Shaping a nanobody against a phytanoyl-CoA dioxygenase family protein

The surface this nanobody covers is made of an acidic stretch of helix, the loop that runs out of it, and a neighbouring segment from much later in the chain. It belongs to a phytanoyl-CoA dioxygenase family protein from a Gammaproteobacteria bacterium. Every structure and binding outcome here is computed, not measured.

The target sequence is: MDATTPSIEAAVERIGTEGFAVIPNLVDEDRLARLSEDSDALLHPIDQPGLNGTRATGRMFKGLFRSSRAFDDIIVHPTILAVVRGVLVGPKQTESGYSSHYGNAFRDIQLSTTMIKDVQPGEDIRALHQDDGYFPIPRPRQPLAVNTLLAIDPFTVANGATRLVPRSHHWSKKLEPDHDFVTVEMDAGSILIFNGAVWHGRGPNTTADRCRRALNIFYSCSWLRPLDGHYCGLPEADVDRLPAPLKALL

The starting nanobody, 119 residues long, is: QVQLQESGGGLVQAGGSLRLSCAASGSTIDDYTMGWYRQAPGKLRELVAAISRYGLTVYADSVKGRFTISRDNAKNTVYLQMNSLKAEDTAVYYCNAHRTRDGYRTDYWGQGTQVTVSS

Predicted complex (target, then binder):
Amino acid sequence: MDATTPSIEAAVERIGTEGFAVIPNLVDEDRLARLSEDSDALLHPIDQPGLNGTRATGRMFKGLFRSSRAFDDIIVHPTILAVVRGVLVGPKQTESGYSSHYGNAFRDIQLSTTMIKDVQPGEDIRALHQDDGYFPIPRPRQPLAVNTLLAIDPFTVANGATRLVPRSHHWSKKLEPDHDFVTVEMDAGSILIFNGAVWHGRGPNTTADRCRRALNIFYSCSWLRPLDGHYCGLPEADVDRLPAPLKALL
Amino acid sequence: QVQLQESGGGLVQAGGSLRLSCAASGSTIDDYTMGWYRQAPGKLRELVAAISRYGLTVYADSVKGRFTISRDNAKNTVYLQMNSLKAEDTAVYYCNAHRTRDGYRTDYWGQGTQVTVSS
Repeated sequence: MDATTPSIEAAVERIGTEGFAVIPNLVDEDRLARLSEDSDALLHPIDQPGLNGTRATGRMFKGLFRSSRAFDDIIVHPTILAVVRGVLVGPKQTESGYSSHYGNAFRDIQLSTTMIKDVQPGEDIRALHQDDGYFPIPRPRQPLAVNTLLAIDPFTVANGATRLVPRSHHWSKKLEPDHDFVTVEMDAGSILIFNGAVWHGRGPNTTADRCRRALNIFYSCSWLRPLDGHYCGLPEADVDRLPAPLKALL
Repeated sequence: QVQLQESGGGLVQAGGSLRLSCAASGSTIDDYTMGWYRQAPGKLRELVAAISRYGLTVYADSVKGRFTISRDNAKNTVYLQMNSLKAEDTAVYYCNAHRTRDGYRTDYWGQGTQVTVSS
């Protein structure tokens, strides 16, 4: 770990205080090249419906986990999982009696949804929003979810890097779409990790010909309903064949 | 730069099989993701199958288990083996070669080959 890469503890603390952290160069050049190639196989040249159908918010490939095993190592990356657990769970506690009968199944993290996102040249902004807005629990509330964006292409102001409002995960007020923001630029292979309550969006891609691709992995507290449904849409027989680290997230 | 020519389309009865070929010229396909797309009348062009340079394959849900994509880089050719064909597979099938380098996306398309599945 170089001098500019935060420790897991520092990243958790930063997400707690500012709402987000960047871990530079999470994946090396060889893995990044493979990630880029595998993403291209999924991001076909014809627009696919986004979260809300065909939209100007860019191309995406939803349901990534049920469709491909090529990204599993990143989904269970030890650094990512340690940071996500630090934010959502903290130090694991075990009580005797009834709780030990079921273990900590409801006191852990889970995979919620996975996709590849591609911000195409000329795409307009994505307005500020909160990823944990699906959960009908009044604010203020504990962290419920953590989102991650692994840069397949560099994130820059010009190509639609993430915009976010630091510290907004502490707020209970109504979201203000026109609020001031910072832009999170990072090199390809870096990962942005942020609390699901952070107000965030992205800038426009003002380039003539540059895509901005990202691997998007969304985690939540294991006692919540995952967005992609039970087992993230994978049949039980396929789940039984998965390695233990992946099963632990389902 | 890369020119793609599909072949192997035609009329086939439901339950039958066809093998499509896409021969590339002008450049090698070694560095490209190769794919098959289809467009039925009145519908948008949709992904059928794609294969990365490393052999990662992806299939549309509607064709999984019935279709197999493969590539032969030595012959500069990509194939689509289509088994257990159904009427809803009727479409023009297009070959595509694409890659993204430094955020630049390059796409090449073939002219298409008609596949018609009769009952």

Residues are numbered sequentially along each chain, without an antibody scheme. Of the nanobody's three binding loops, CDR1 and CDR2 lie along the target helix, while CDR3 stretches from the target's Asp40 to its Arg210 and Cys211. Framework residues cover the target loop from His44 to Ile46. Each step makes one mutation in the reference, meaning the best nanobody so far.

What happens when CDR1 takes the mutation Asp31 to Tyr? Computed binding stays about level. The aspartate only grazes the target's Glu37, and so does the tyrosine. The position seems too peripheral for the lost charge or the added ring to matter, and the reference keeps Asp31.

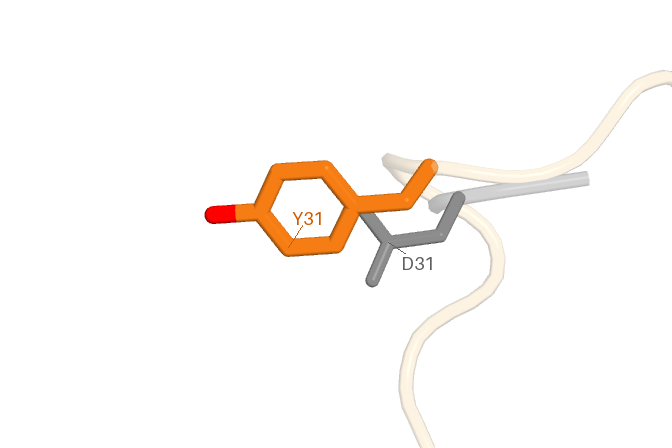
Asp31 to Tyr, with no target residue near enough to draw; in the close-ups the old side chain is gray, the new one orange and target residues blue. In every panel, a dashed line is a polar contact in that particular model; some don't hold up in repeat predictions, and the text doesn't count them.

How does Val58 to Tyr, in CDR2, fare? Computed binding goes down. Valine rests against the target's Leu42, a natural pairing of hydrophobic side chains. The tyrosine variant cannot be placed reliably on the target, so its contacts are unknown, though the ring may be too large for the space. The mutation is dropped.

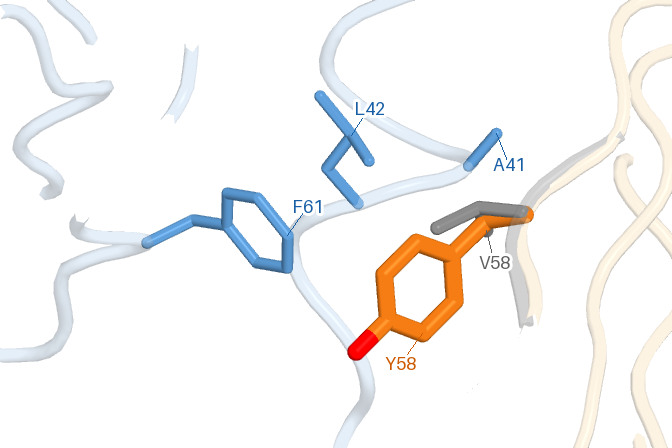
Val58 to Tyr, with the variant laid onto the earlier design's pose beside the target's Ala41, Leu42 and Phe61.

What does Tyr104 to Arg do in CDR3? It sends computed binding up. Tyrosine lies against the target's Asp209 and Arg210 and hydrogen bonds to the latter. Arginine touches both too, but trades that hydrogen bond for a salt bridge with Asp209. The pairing of opposite charges may help, although it also brings a positive charge close to Arg210. The reference now carries Arg104.

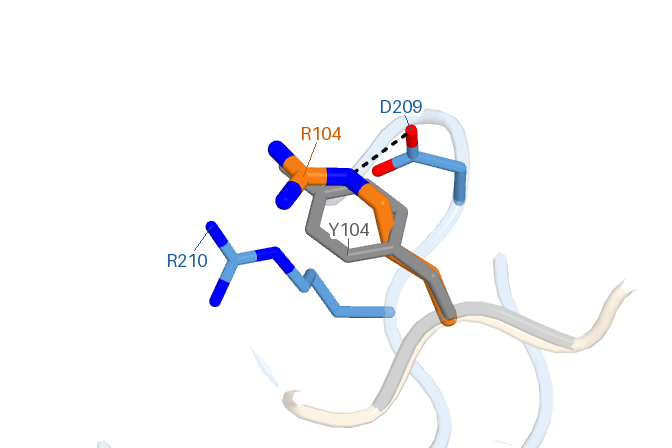
Tyr104 to Arg, with the target's Asp209 and Arg210.

And Asp102 to Gly, in the same loop? There is little change in computed binding. Asp102 hydrogen bonds to the target's Arg210 through its own backbone, whereas glycine hardly meets that residue. Neither this bond nor the acidic side chain appears essential, and Asp102 stays.

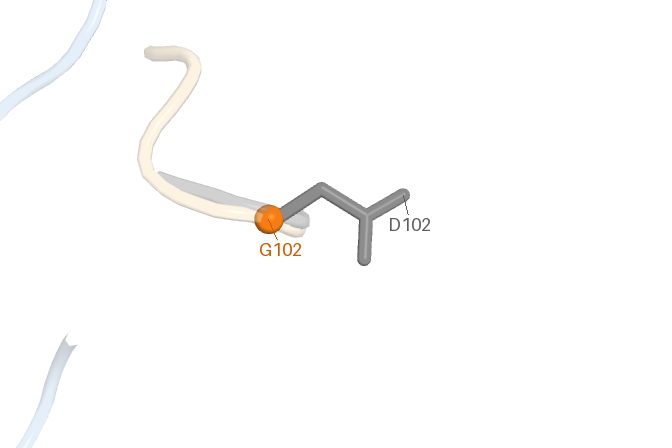
Asp102 to Gly, with no target residue close enough to be shown.

What comes of Arg105 to Leu, also in CDR3? Computed binding holds steady. In this reference, arginine hydrogen bonds to the backbone of the target's Leu43 and touches His44, Pro45 and the like-charged Arg59. Leucine retains only the contact with Pro45. Relief from repulsion may roughly cancel the lost contacts, and the reference is unchanged.

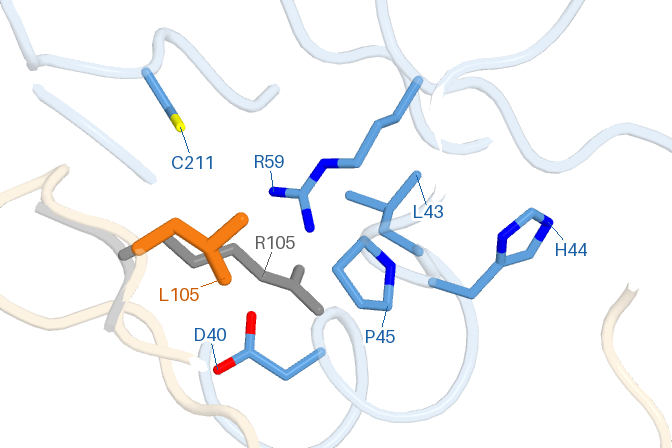
Arg105 to Leu, with the target's Asp40, Leu43, His44, Pro45, Arg59 and Cys211.

How does the design respond to Ser52 to Glu in CDR2? Computed binding goes down sharply. The small serine sits at the edge of contact with the target's Glu37, Asp38 and Ala41, and the glutamate variant has no dependable modelled placement. A likely reason is that a longer, negative side chain is both crowded and repelled by this acidic part of the helix. Ser52 remains.

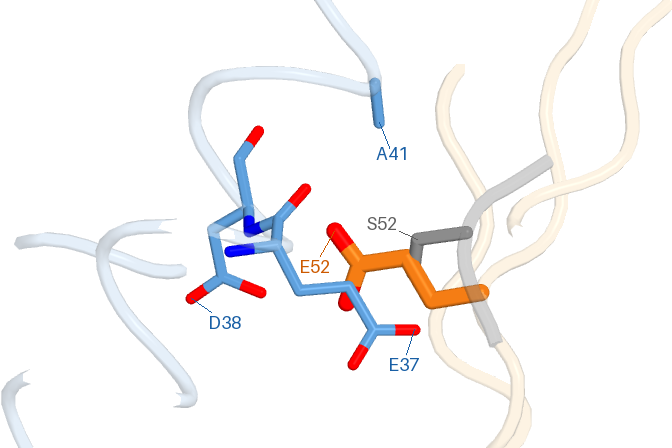
Ser52 to Glu, with the target's Glu37, Asp38 and Ala41.

What about Val58 to Asn, further along CDR2? Computed binding goes up by a wide margin. Asparagine preserves valine's contact with the target's Leu42 and adds a hydrogen bond to the backbone of Ala41. Near the end of a helix, backbone carbonyls often lack partners, and a compact amide is well suited to supplying one.

The surroundings shift too. The nanobody's Thr33 gains a hydrogen bond to the target's Glu37 backbone and a contact with Asp40, and the nanobody's Ala50 meets the target's Ala41, although its Asp107 leaves the target's Pro45. Together this suggests a closer fit along the helix. Asn58 joins Arg104 in the reference.

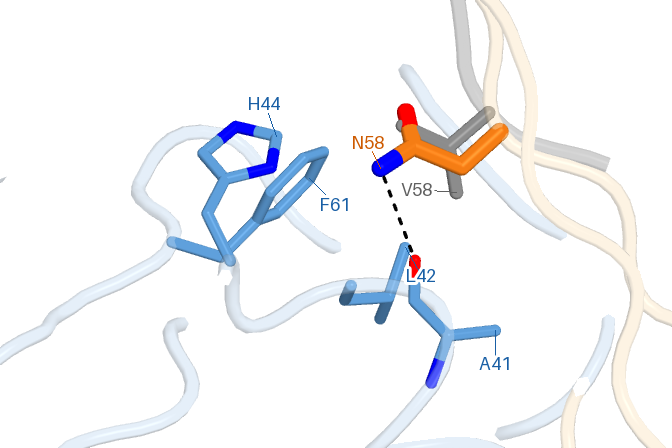
Val58 to Asn, with the target's Ala41, Leu42, His44 and Phe61.

What follows from Gly103 to Trp in CDR3? Computed binding falls. Glycine makes a backbone-to-backbone hydrogen bond with the target's Cys211. Tryptophan keeps it and adds contacts with the target's Asp153, Pro154, Asn159 and Arg210. Over at the helix, the nanobody's Asn58 gains a hydrogen bond to the Leu42 backbone, but its Thr33 loses the bond to the target's Glu37, and its Ser52 and Leu56 lose contact with the target's Asp38 and Phe71, respectively. Making room for the ring may unsettle the rest of the interface, and Gly103 is retained.

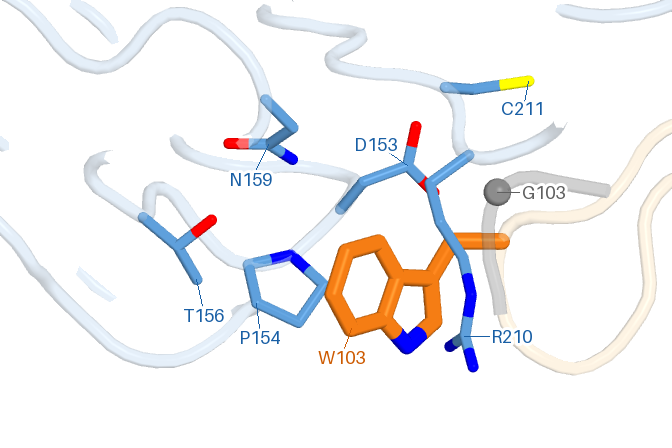
Gly103 to Trp, with the target's Asp153, Pro154, Thr156, Asn159, Arg210 and Cys211.

Where does Arg104 to Ile, next door, leave the design? Computed binding is about the same. Isoleucine still leans on the target's Asp209 and Arg210, with neither the salt bridge nor the like-charge pairing, and the nanobody's Thr33 loses touch with the target's Asp40. The salt bridge therefore seems dispensable, perhaps because the nearby repulsion offsets it, and the earlier gain may owe something to removing tyrosine. The reference keeps Arg104.

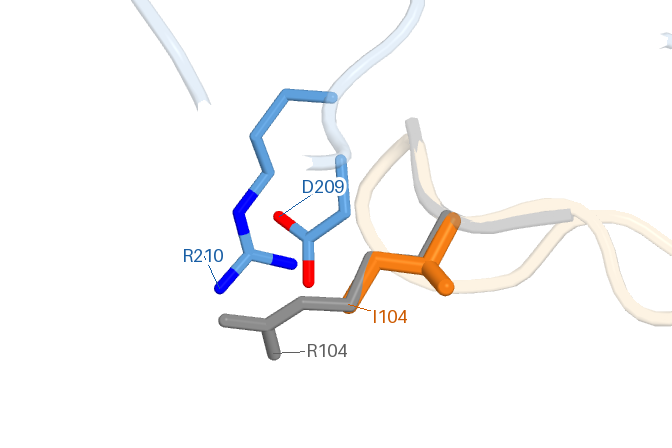
Arg104 to Ile, with the target's Asp209 and Arg210.

What does Arg105 to Leu do in the current reference? Computed binding goes up. Here arginine touches the target's Pro45 and sits near the like-charged Arg59, but lacks its earlier hydrogen bond to Leu43. Leucine keeps the hydrophobic contact with the proline and removes the charge, plausibly at less cost than before.

Elsewhere, the nanobody's Asn58 gains a hydrogen bond to the target's His44 and a contact with Phe61, and framework Tyr37 reaches the target's Ile46. The nanobody's Asp107 is no longer close to the target's Asp47, while its Thr33 loses the bond to the Glu37 backbone. The two references in which this mutation is tried differ only at position 58, so its value appears to depend on a residue in another loop. Leu105 is carried forward.

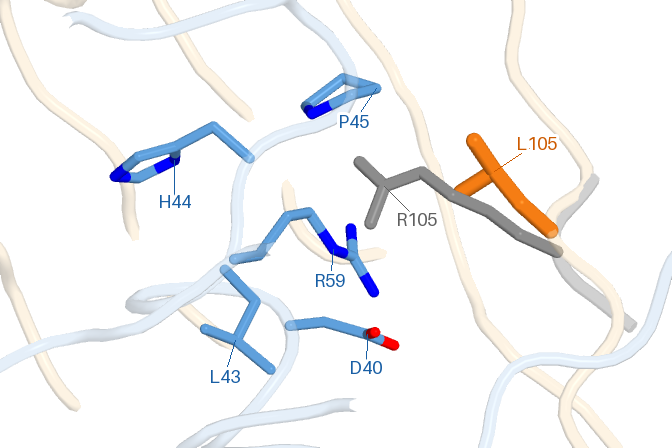
Arg105 to Leu, with the target's Asp40, Leu43, His44, Pro45 and Arg59.

How does Ala50 to Leu, at the start of CDR2, turn out? Computed binding drops steeply. Alanine sits directly against the target's Ala41, and the leucine variant yields no trustworthy arrangement of the complex. Two alanines in contact leave little spare room, so leucine probably holds the surfaces apart. Ala50 stays.

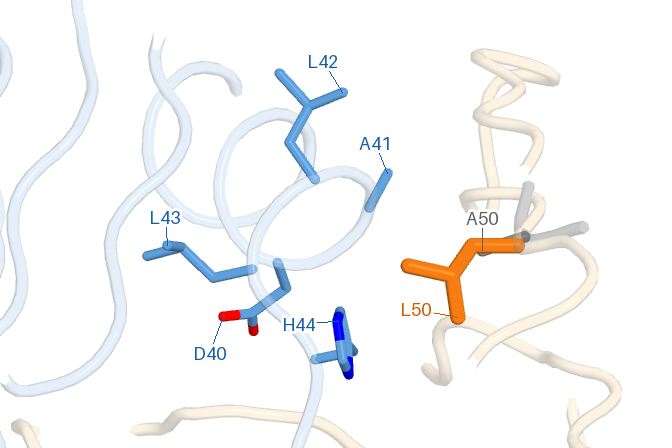
Ala50 to Leu, with the target's Asp40, Ala41, Leu42, Leu43 and His44.

What is the effect of Asn58 to Arg in CDR2? Computed binding goes a long way down. Arginine still hydrogen bonds to the target's His44 and touches Phe61, but its bond to the target backbone moves from Ala41 to Leu42. The nanobody's Arg53 gains a salt bridge with the target's Glu37, yet its Tyr37 parts from Ile46, its Ala50 from Ala41, and its Ser52 loses a hydrogen bond to Asp38. Taken with the tyrosine result, this suggests that position 58 needs a compact side chain. Asn58 is kept.

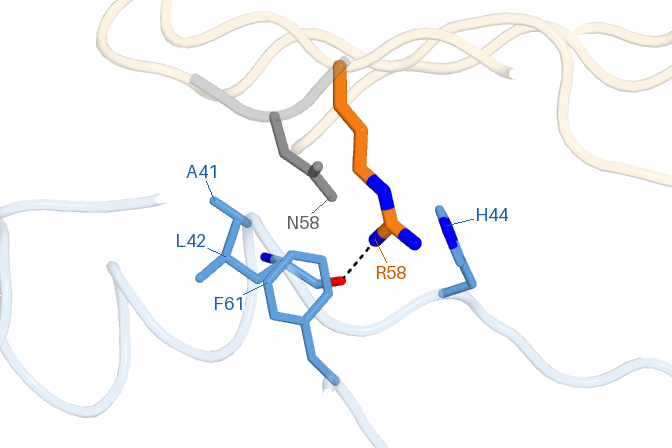
Asn58 to Arg, with the target's Ala41, Leu42, His44 and Phe61.

What happens with His98 to Ile, near the base of CDR3? Computed binding goes down. Both side chains touch the target's Asp40 and Pro45, but isoleucine cannot make histidine's hydrogen bond to the Asp40 backbone. The nanobody's Asn58 also loses the target's Phe61. New hydrogen bonds from the nanobody's Thr33 and Thr100, to the target's Glu37 and Ser36 respectively, apparently do not compensate. His98 remains.

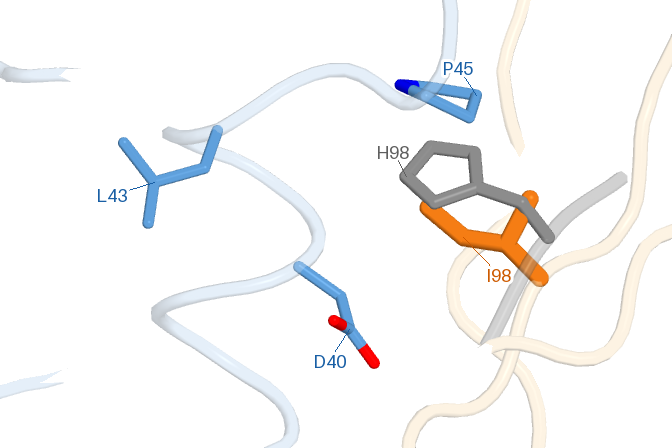
His98 to Ile, with the target's Asp40, Leu43 and Pro45.

And Gly103 to Thr, in the middle of that loop? The result is a large fall in computed binding. In this reference, glycine's backbone hydrogen bonds to the target's Asp153 as well as Cys211. Threonine keeps the Cys211 bond and adds one to Arg210, but merely touches Asp153. At the helix, the nanobody's Arg53 gains a salt bridge with Glu37, while its Ala50, Ser52 and Leu56 lose their links to the target's Ala41, Asp38 and Leu42. Since both threonine and tryptophan do worse, the loop may rely on glycine's small size or backbone freedom. The mutation is set aside.

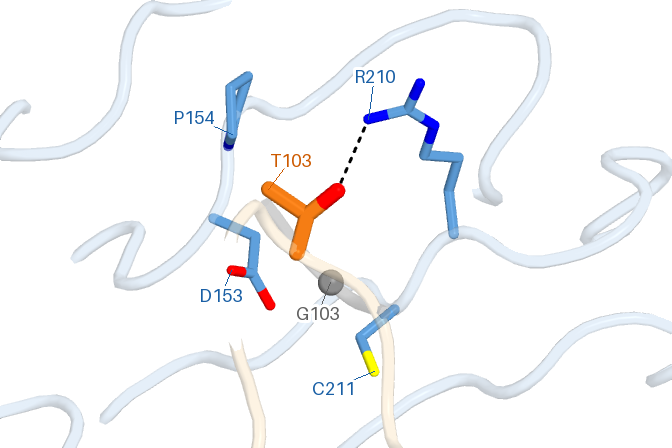
Gly103 to Thr, with the target's Asp153, Pro154, Arg210 and Cys211.

How does Leu56 to Lys fare in CDR2? Computed binding goes down heavily. Leucine nestles against the target's Asp38, Leu42 and Phe71, and lysine exchanges all of this for a salt bridge with Asp38. The nanobody's Ala50 and Tyr54 also lose the target's Ala41 and Arg34, and its Ser52 no longer bonds to Asp38. A charge pair seems a poor substitute for covering this hydrophobic patch, and Leu56 stays.

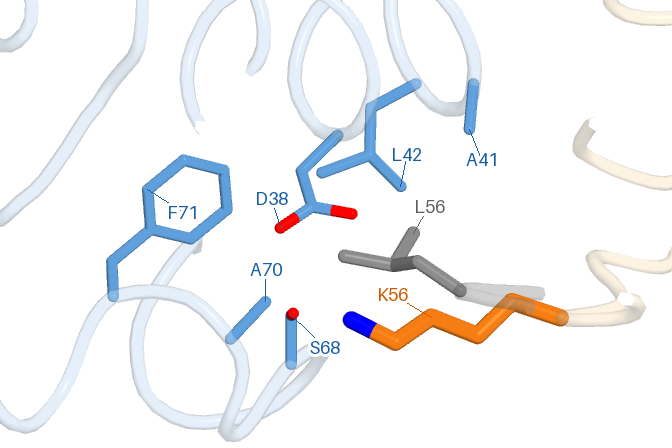
Leu56 to Lys, with the target's Asp38, Ala41, Leu42, Ser68, Ala70 and Phe71.

What does Ile51 to Leu, in the same loop, bring? Computed binding scarcely moves. Isoleucine only brushes the target's Ala41 and leucine makes no consistent contact, although framework Arg45 picks up the target's Ile46. This side chain probably faces the nanobody's own core, where a similar one serves about as well. The reference keeps Ile51.

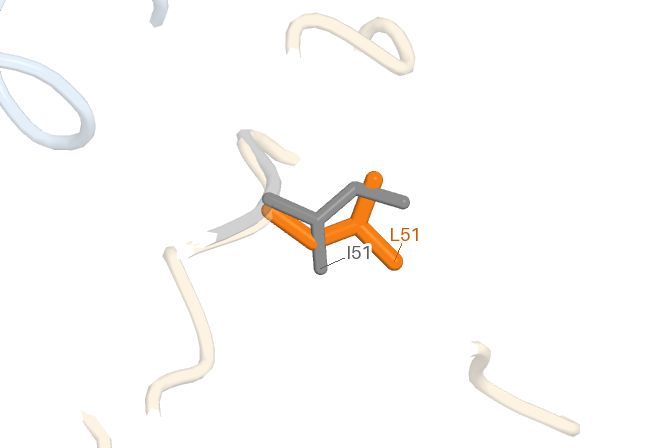
Ile51 to Leu, with no target residue near enough to appear.

The best design overall carries Val58 to Asn, Tyr104 to Arg and Arg105 to Leu. Its computed binding is far above that of the starting nanobody, and its interface is predicted with confidence.

Its sequence is: QVQLQESGGGLVQAGGSLRLSCAASGSTIDDYTMGWYRQAPGKLRELVAAISRYGLTNYADSVKGRFTISRDNAKNTVYLQMNSLKAEDTAVYYCNAHRTRDGRLTDYWGQGTQVTVSS

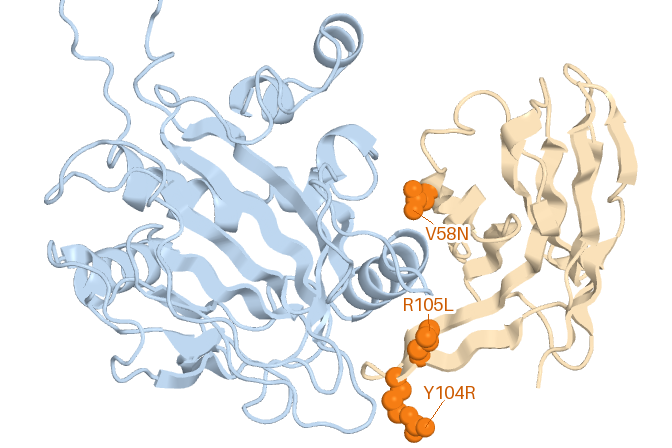
The whole final complex, with the target in pale blue, the nanobody in pale orange and the side chains that differ from the start as orange spheres.

Against this target, the predictions favor a CDR2 that fits closely along the helix. That means small residues at nanobody positions 50 and 52, a hydrophobic side chain at 56 over the target's Leu42 and Phe71, and a compact hydrogen bonding one at 58 to reach the target's Ala41 backbone and His44. In CDR3 they favor histidine at 98 for the target's Asp40 backbone, glycine at 103 beside Cys211, and, with Asn58 present, leucine at 105 against the target's Pro45. Arginine and isoleucine serve about equally at 104, and positions 31, 51 and 102 tolerate the mutations tried. The nanobody's Thr100 and its framework Tyr37, Leu47 and Trp109 also contact the target, though no step tests them.

The predictions disfavor bulk at nanobody positions 50 and 58, a long acidic side chain at 52, lysine at 56, loss of the polar side chain at 98, and replacing Gly103. On this surface, a new salt bridge or extra contact tends not to raise computed binding when it costs the close fit against the helix.